Designing a minibinder against a four helix bundle protein from Zhouia

The target was a four helix bundle protein from Zhouia, possibly one domain of it: MAGYNSNSITQHEIYKKAINIFGISRAIASYVGDDQSILHLHNSEIKKDNYSAYLVMESMSLSQKIIKLHISKEYSSKRKHIKSLEKAISKLNSYCEYLEYNYSQAKDYIHLLRREISLFSKEKFKWEKELLEK

The starting binder had this sequence: MNPTLEMMWDAGWDILMKGQKEAKKMMEDPKVSDDDLMKHEEKLLKKLDKAKSLASKALKMLKNGDRDEEKLKELKAMIN

The two are predicted to dock like this:
């Protein structure tokens, strides 16, 4: 409790990077989907539309998962949420690989996003060690 | 752009940005305790969980061919 103020999760670098990833994902979906709604992209018969919607939805969940991990008190709960966060990162990387291979016009956006996901993963690893210490 | 169809990600963005902005203000206020900040973060999580749940419900409706725009508007309104 006493150190919580200096370590507010919304001011933590990992949360800021999750926000950036979400913002970039929304920009990619807008570009790929020609400003169509995410629900329509999700249900489109065109796979690049589907994957751009998956990016937005999965990237939104990063902040949710970070907060869950931050407020967890028990070691087992922390491990569960770390695993959930790792799964989200894996899914995001998979969606980026699909779009990069199948939609070269979005290549620069995808490279930007992959870089941010990589930096997020490094920040998560550093934070994870602190959370599991002792 | 149909506001109903933009529900989760626009609401999610607003929730995240407002949550971050409010926490920043709370940290600058000497009357705000660490416990107040923790409760703010728990409230933020609750809003995000609700938004995700409602968006999942909307996606399920559209996947099943249910395109009831009035119901989709109700789901979006429940996020706020």
């Amino acid at each position: 409790m006493a150190g919580y103020n200096s370590n507010s999760i919304t001011q933590h670098e990992i949360y800021k990077k999750a926000i950036n990833i979400f913002g970039i994902s929304r920009a990619i979906a807008s570009y790929v989907g020609d400003d169509q709604s995410i629900l329509h992209l999700h249900n489109s018969e065109i796979k690049k539309d589907n994957y751009s919607a998956y990016l937005v939805m999965e990237s939104m969940s990063l902040s949710q998962k970070i907060i869950k991990l931050h407020i967890s008190k028990e070691y087992s709960s922390k491990r569960k949420h770390i695993k959930s966060l790792e799964k989200a990162i894996s899914k995001l990387n998979s969606y980026c690989e699909y779009l990069e291979y199948n939609y070269s016009q979005a290549k620069d956006y995808i490279h930007l996003l992959r870089r941010e996901i990589s930096l997020f993963s490094k920040e998560k690893f550093k934070w994870e060690k602190e959370l599991l210490e002792k | 752009m149909n506001p109903t169809l933009e529900m989760m990600w626009d609401a999610g963005w607003d929730i995240l940005m407002k949550g971050q902005k409010e926490a920043k203000k709370m940290m600058e206020d000497p009357k705000v305790s660490d416990d107040d900040l923790m409760k703010h973060e728990e409230k933020l999580l609750k809003k995000l969980d609700k938004a995700k749940s409602l968006a999942s419900k909307a996606l399920k409706m559209l996947k099943n061919g249910d395109r009831d725009e009035e119901k989709l508007k109700e789901l979006k309104a429940m996020i706020n």

All structures and binding effects described here were predicted by computation, not measured.

Trial 1 made L16M, and the variant was predicted to bind more weakly. In the binder's first helix, L16 had rested against target Y15, F22 and S63, with a backbone hydrogen bond to Y15. The variant could not be placed reliably on the target, but a branched leucine may suit this aromatic patch better than a flexible methionine. The starting design remained the parent sequence, the running best on which each trial was built.

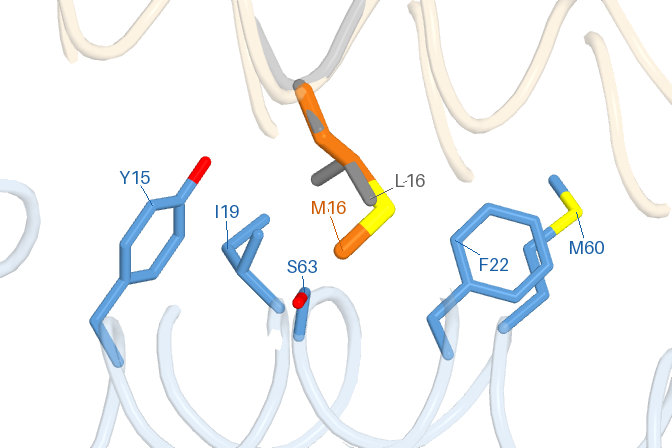
L16M laid onto the parent's pose, with the old side chain gray, the new one orange, and target residues including Y15, F22 and S63 blue. Dashes in these pictures mark polar contacts in a single prediction; only those that persist from model to model count as bonds in the text.

Trial 2, D34R/D49E in the second helix, had a negative predicted effect. Binder D34 had only grazed target N5, while binder D49 had hydrogen-bonded to target Q64. A longer glutamate might fit that bond poorly, but no dependable complex emerged, and neither mutation was tested alone.

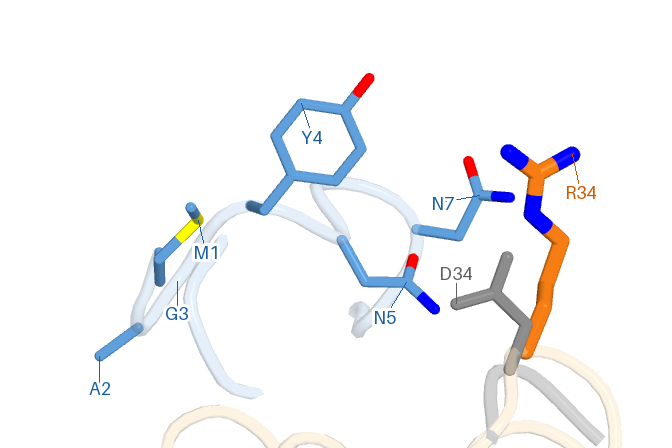
D34R with target residues including Y4, N5 and N7.

Trial 3 introduced E6M/K52P and was predicted to bind much more tightly. In the first helix, E6 had lain against target S37, whereas M6 met target S30. In the second, K52 had scarcely reached target Q64, whereas P52 packed against target M60. Elsewhere, binder M1 gained target D49 and A53, binder W9 exchanged target F22 and I38 for A29, and binder L5 lost target H40. Replacing charged side chains with nonpolar ones may have let the binder settle differently, although proline usually strains a helix and neither mutation could be credited alone. Both entered the parent sequence.

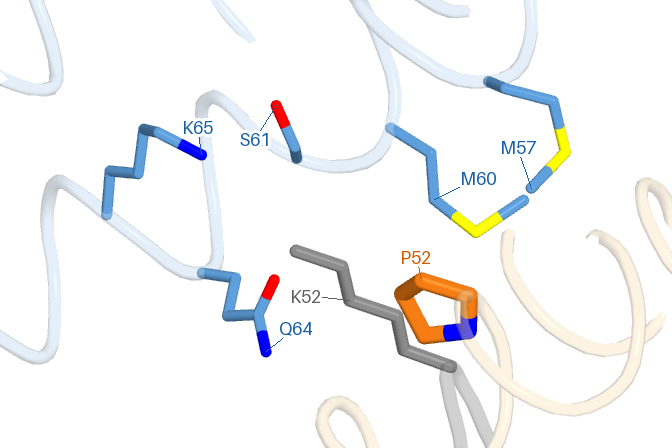
K52P with target M57, M60, S61, Q64 and K65.

In trial 4, D10M, the predicted effect was strongly negative. D10, in the binder's first helix, had formed a salt bridge with target R26. Methionine has no charge to pair with arginine, which probably explains why the variant found no convincing binding position.

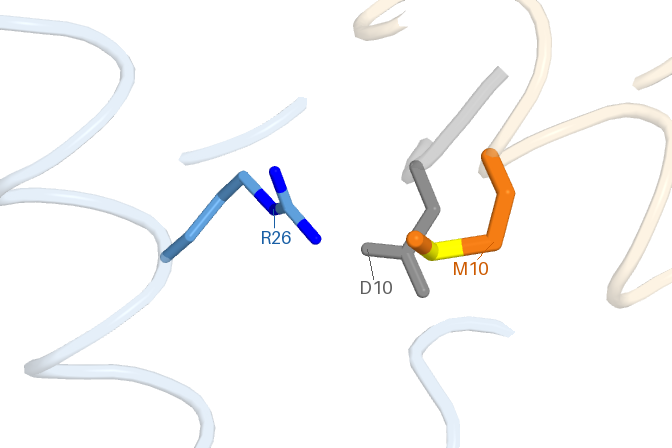
D10M with target R26.

Trial 5 tested M6L, which was predicted to bind more weakly. Binder M6 had touched target S30, but leucine kept no consistent contact. Methionine's longer, unbranched chain may have supplied the necessary reach.

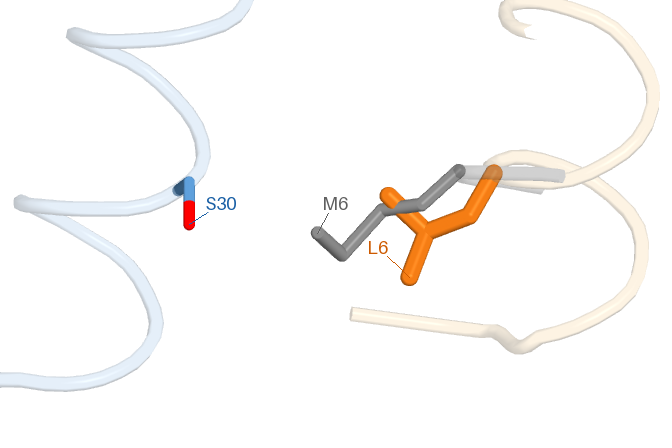
M6L with target S30.

Trial 6, Q20Y/L37Y, was predicted to bind much more weakly. Q20 in the binder's first helix had packed against target T10 and Y15, hydrogen-bonded to the backbone of T10, and bonded through its own backbone to target Q11. Binder L37 had only brushed target S6. The variant's placement was uncertain, so the loss of glutamine's polar fit was a plausible but unproven cause.

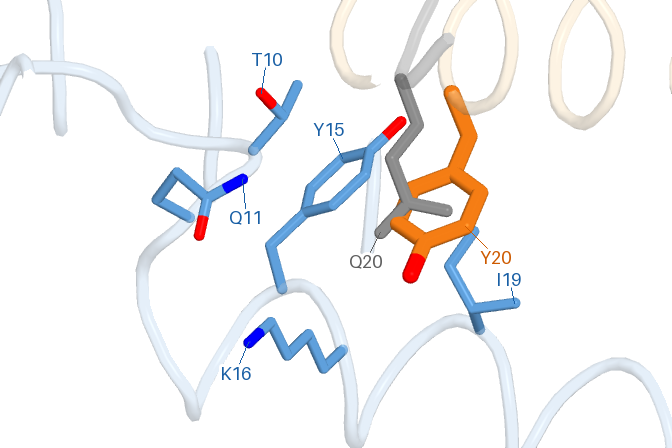
Q20Y with target residues including T10, Q11 and Y15.

For trial 7, M6F/E41L, the predicted effect was strongly negative. Binder M6 had contacted target S30. E41, in the binder's second helix, had hydrogen-bonded to target S8, H70 and the backbone of I9, while also lying against I9. No reliable complex was obtained. A leucine side chain cannot make those bonds, though the bulky phenylalanine may have contributed too.

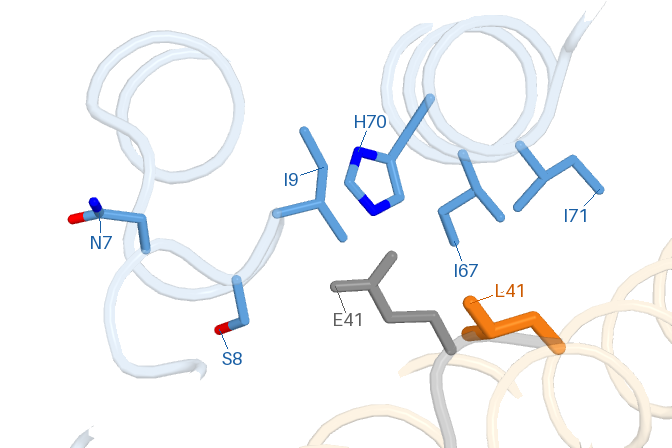
E41L with target residues including S8, I9 and H70.

Trial 8 combined M27P/E41S and was predicted to bind much more weakly. M27, late in the binder's first helix, had rested on target N7, S8 and Q11. The variant had no well-defined position on the target. Proline could have distorted the helix, and serine was probably too short to bridge target S8, I9 and H70 as glutamate had.

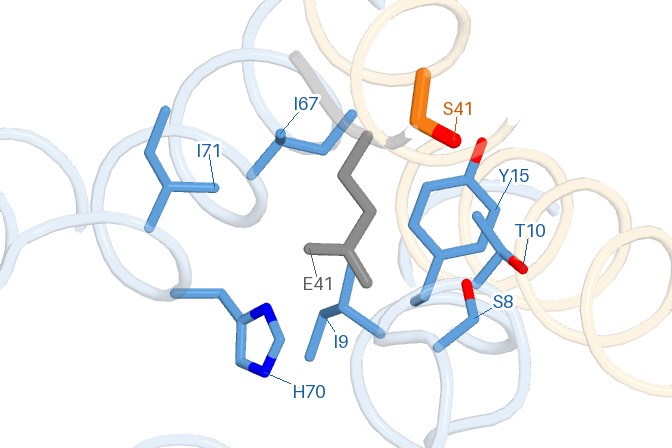
E41S laid onto the parent's pose, with target residues including S8, I9 and H70.

Trial 9 made M27D, with a negative predicted effect. Aspartate touched and hydrogen-bonded to S6 in a target loop, replacing methionine's contacts with target N7, S8 and Q11. The new hydrogen bond apparently did not repay the lost packing.

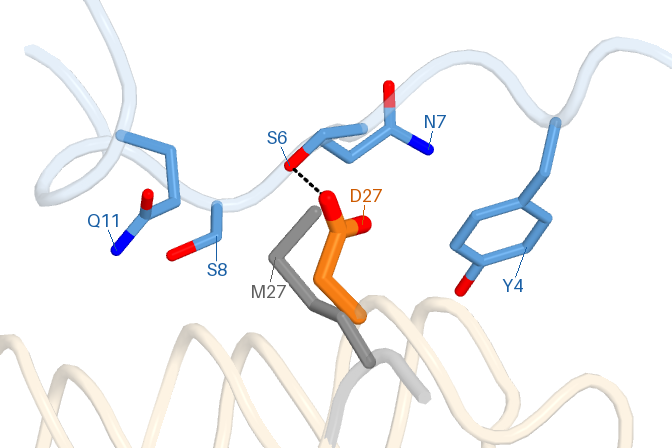
M27D with target Y4, S6, N7, S8 and Q11.

Trial 10, G12H/K46A, was predicted to bind more tightly. G12 in the binder's first helix had hardly reached target F22. Histidine packed against target F22 and M60 and hydrogen-bonded to the M60 backbone, although binder L16 lost target S63. Binder position 46 had no lasting target contact as either lysine or alanine. Filling the space beside glycine was thus the likelier source of the gain, though alanine might have helped the second helix. Both mutations were carried into the parent sequence.

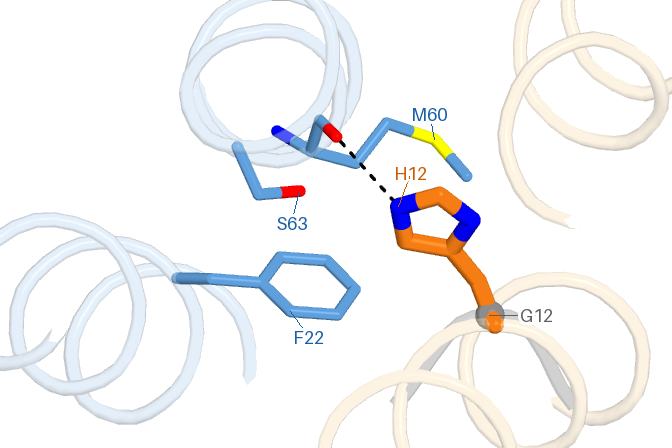
G12H with target F22, M60 and S63.

With E41R/D49G, trial 11 had a strongly negative predicted effect. Binder E41 had hydrogen-bonded to target H70 and the I9 backbone, and binder D49 to target Q64. The variant could not be positioned with confidence. Arginine reversed a charge and added bulk, while glycine removed a side chain and tends to loosen helices, so either could have been responsible.

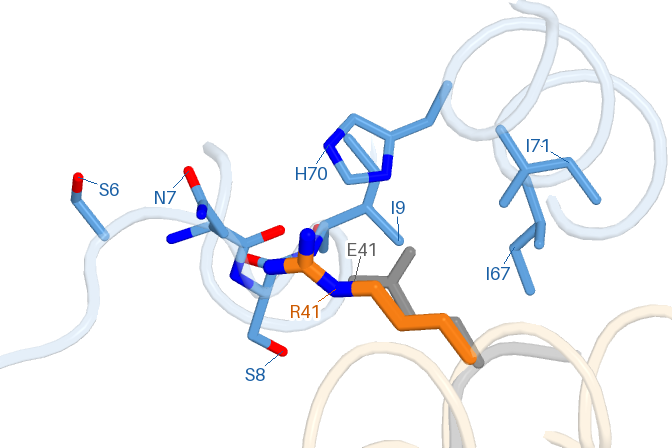
E41R laid onto the parent's pose, with target residues including S8, I9 and H70.

Trial 12 tested W9I, and the variant was predicted to bind more weakly. From the first helix, tryptophan had covered target A29, A53, V56, M57 and M60. Isoleucine kept V56 and M60 and picked up target F22 and R26, but lost the rest. This broad nonpolar patch seemed to prefer a large, flat ring.

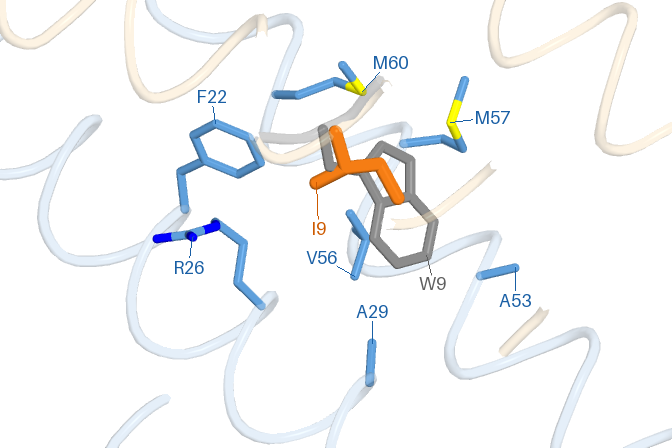
W9I with target F22, R26, A29, A53, V56, M57 and M60.

In trial 13, L16A/P52Y was predicted to bind much more weakly. Binder L16 had lain against target Y15 and F22, and binder P52 against target M60. Alanine could have left a hollow beside the aromatic rings, or tyrosine could have crowded its surroundings. With no trustworthy structure, this trial alone could not separate the two.

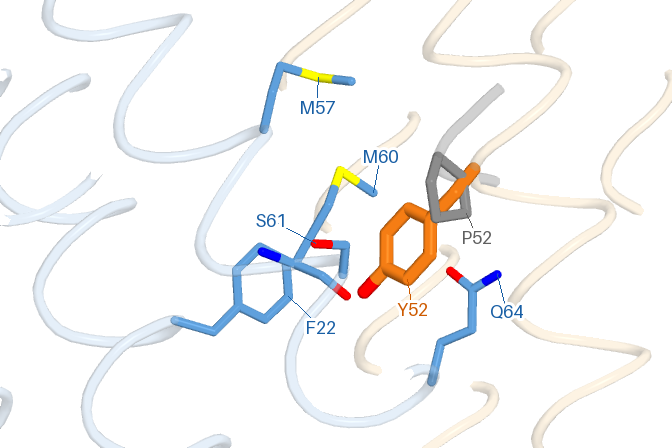
P52Y laid onto the parent's pose, with target residues including M57, M60 and Q64.

Trial 14 made M17R/K24W in the first helix, and the predicted effect was strongly negative. Binder M17 had packed against target I19, while binder K24 had only skimmed target Q11. A charge beside nonpolar I19 or a bulky ring near Q11 might have been costly, but no clear arrangement emerged to show which.

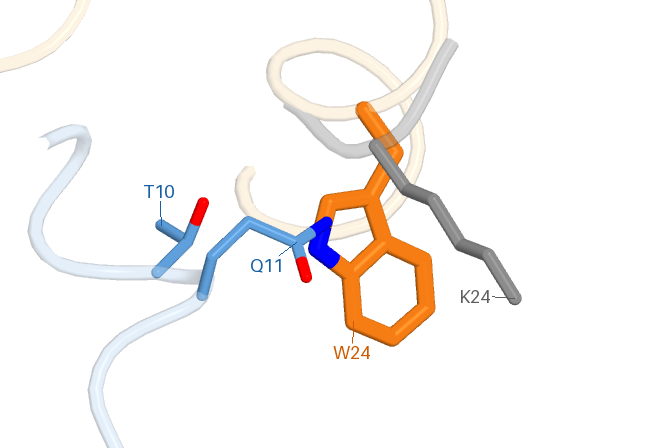
K24W with target T10 and Q11.

Trial 15, Q20A/M27N, was predicted to bind much more weakly. Binder A20 kept the backbone hydrogen bond to target Q11 but lost glutamine's packing and hydrogen bond with target T10. Binder N27 only grazed target Y4 and S8, where methionine had rested on S8 and Q11. Together, the shorter side chains probably loosened this end of the first helix from the target.

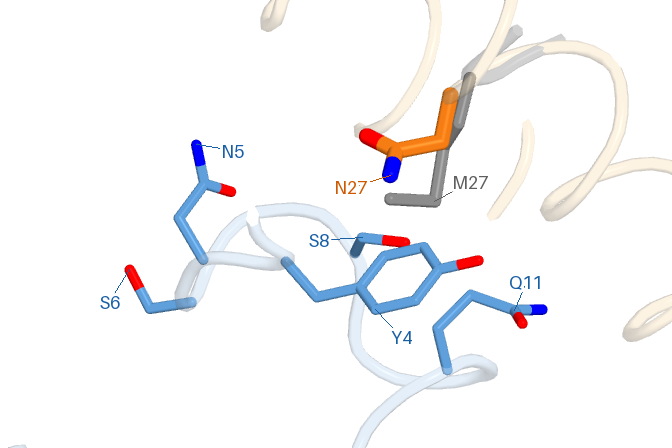
M27N with target residues including Y4, S8 and Q11.

For M27E/L59S, in trial 16, the predicted effect was strongly negative. Binder E27 traded methionine's packing against target S8 and Q11 for glancing contacts with S6, N7 and Q11. L59 in the binder's second helix had covered target A53 and Y54, whereas serine held no stable contact. Binder M1 also lost target A53, and binder K63 lost target Y54. Packing thinned at both ends of the interface, and either loss could have mattered.

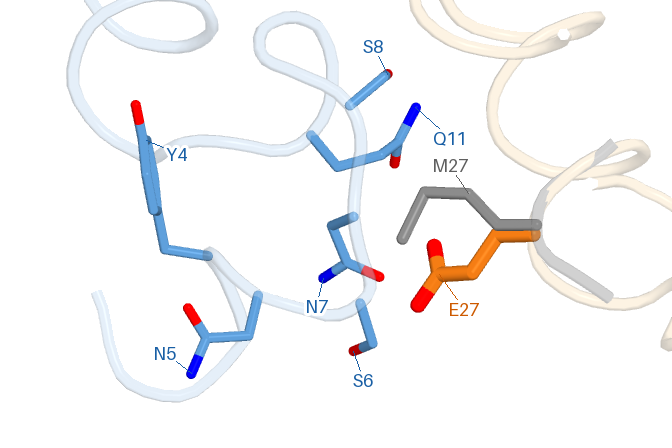
M27E with target residues including S6, N7, S8 and Q11.

Trial 17 made P52Y alone and was predicted to bind more tightly. Where proline had met only target M60, tyrosine spread across M57, M60, S61 and Q64. Binder H12 moved its hydrogen bond from the target M60 backbone to Q64, and binder E41 regained its bond to target S8. The ring probably helped by covering more surface, and removing proline may have eased the helix. P52Y joined the parent sequence. Because the trial 13 variant differed from this one only by L16A, that mutation accounted for the earlier predicted loss.

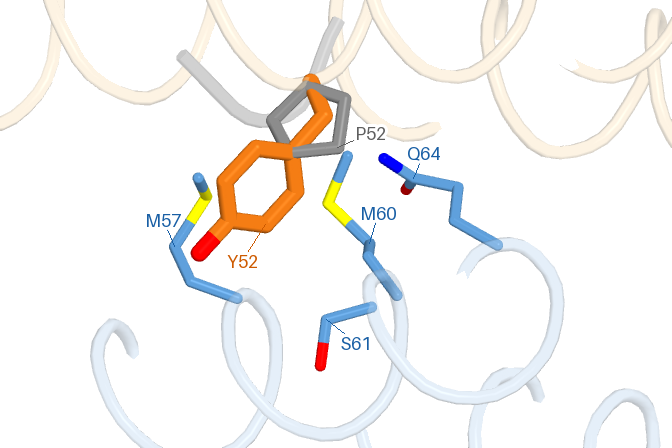
P52Y with target M57, M60, S61 and Q64.

Trial 18, M27E/S56A, left predicted binding about unchanged. Binder E27 kept methionine's contact with target S8 but not N7 or Q11, and binder L16 lost target Y15. Position 56 in the second helix only brushed target M57 before and after. The contacts did not explain why these losses cost so little. The result pointed toward L59S as the main problem in trial 16, although the parent sequence and accompanying mutation differed. Neither mutation was kept.

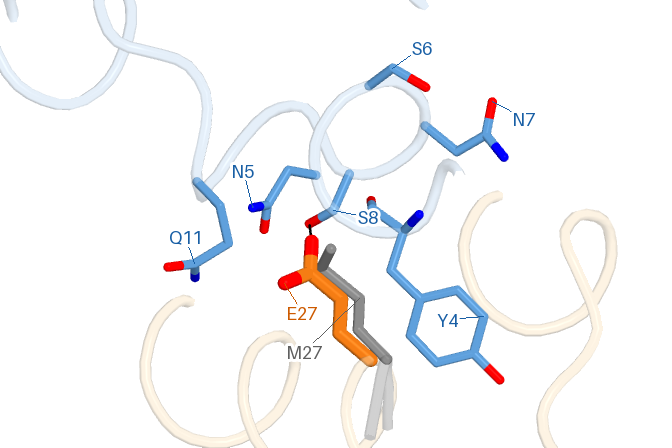
M27E with target residues including N7, S8 and Q11.

The best design overall came from trial 17. It carried E6M/G12H/K46A/K52Y relative to the start and was predicted to bind much more tightly, with a confidently modelled interface.

Its sequence was: MNPTLMMMWDAHWDILMKGQKEAKKMMEDPKVSDDDLMKHEEKLLAKLDKAYSLASKALKMLKNGDRDEEKLKELKAMIN

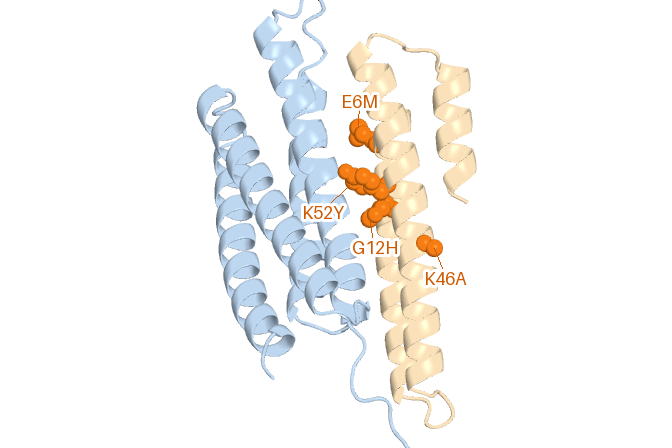
The whole final complex, with the target pale blue, the binder pale orange, and side chains that differ from the start as orange spheres.

The predictions favored a binder that laid large side chains from two helices across the target's nonpolar face. On the first helix, that meant a broad ring at W9 over target A53, V56, M57 and M60, and leucine at 16 against target Y15 and F22. Histidine at 12 appeared to fill space beside target F22 and M60, while binder W13, never varied, and M17 covered target I19. On the second helix, the predictions favored tyrosine at 52 over target M57 through Q64, and probably leucine at 59 against target A53 and Y54. Methionine was preferred to leucine at binder position 6, although it made no steady contact in the final model.

Around this core, the predictions favored specific polar partners, most clearly binder D10 opposite target R26. Binder Q20 at target T10, binder E41 at target S8, I9 and H70, and binder D49 at target Q64 and K68 also seemed worth keeping, though they were changed only in pairs of mutations. Nothing improved on methionine at binder position 27, but glutamate was tolerated alongside S56A. The predictions argued against removing the R26 salt bridge, disturbing these hydrogen bonds, or shrinking the nonpolar side chains that carried the interface.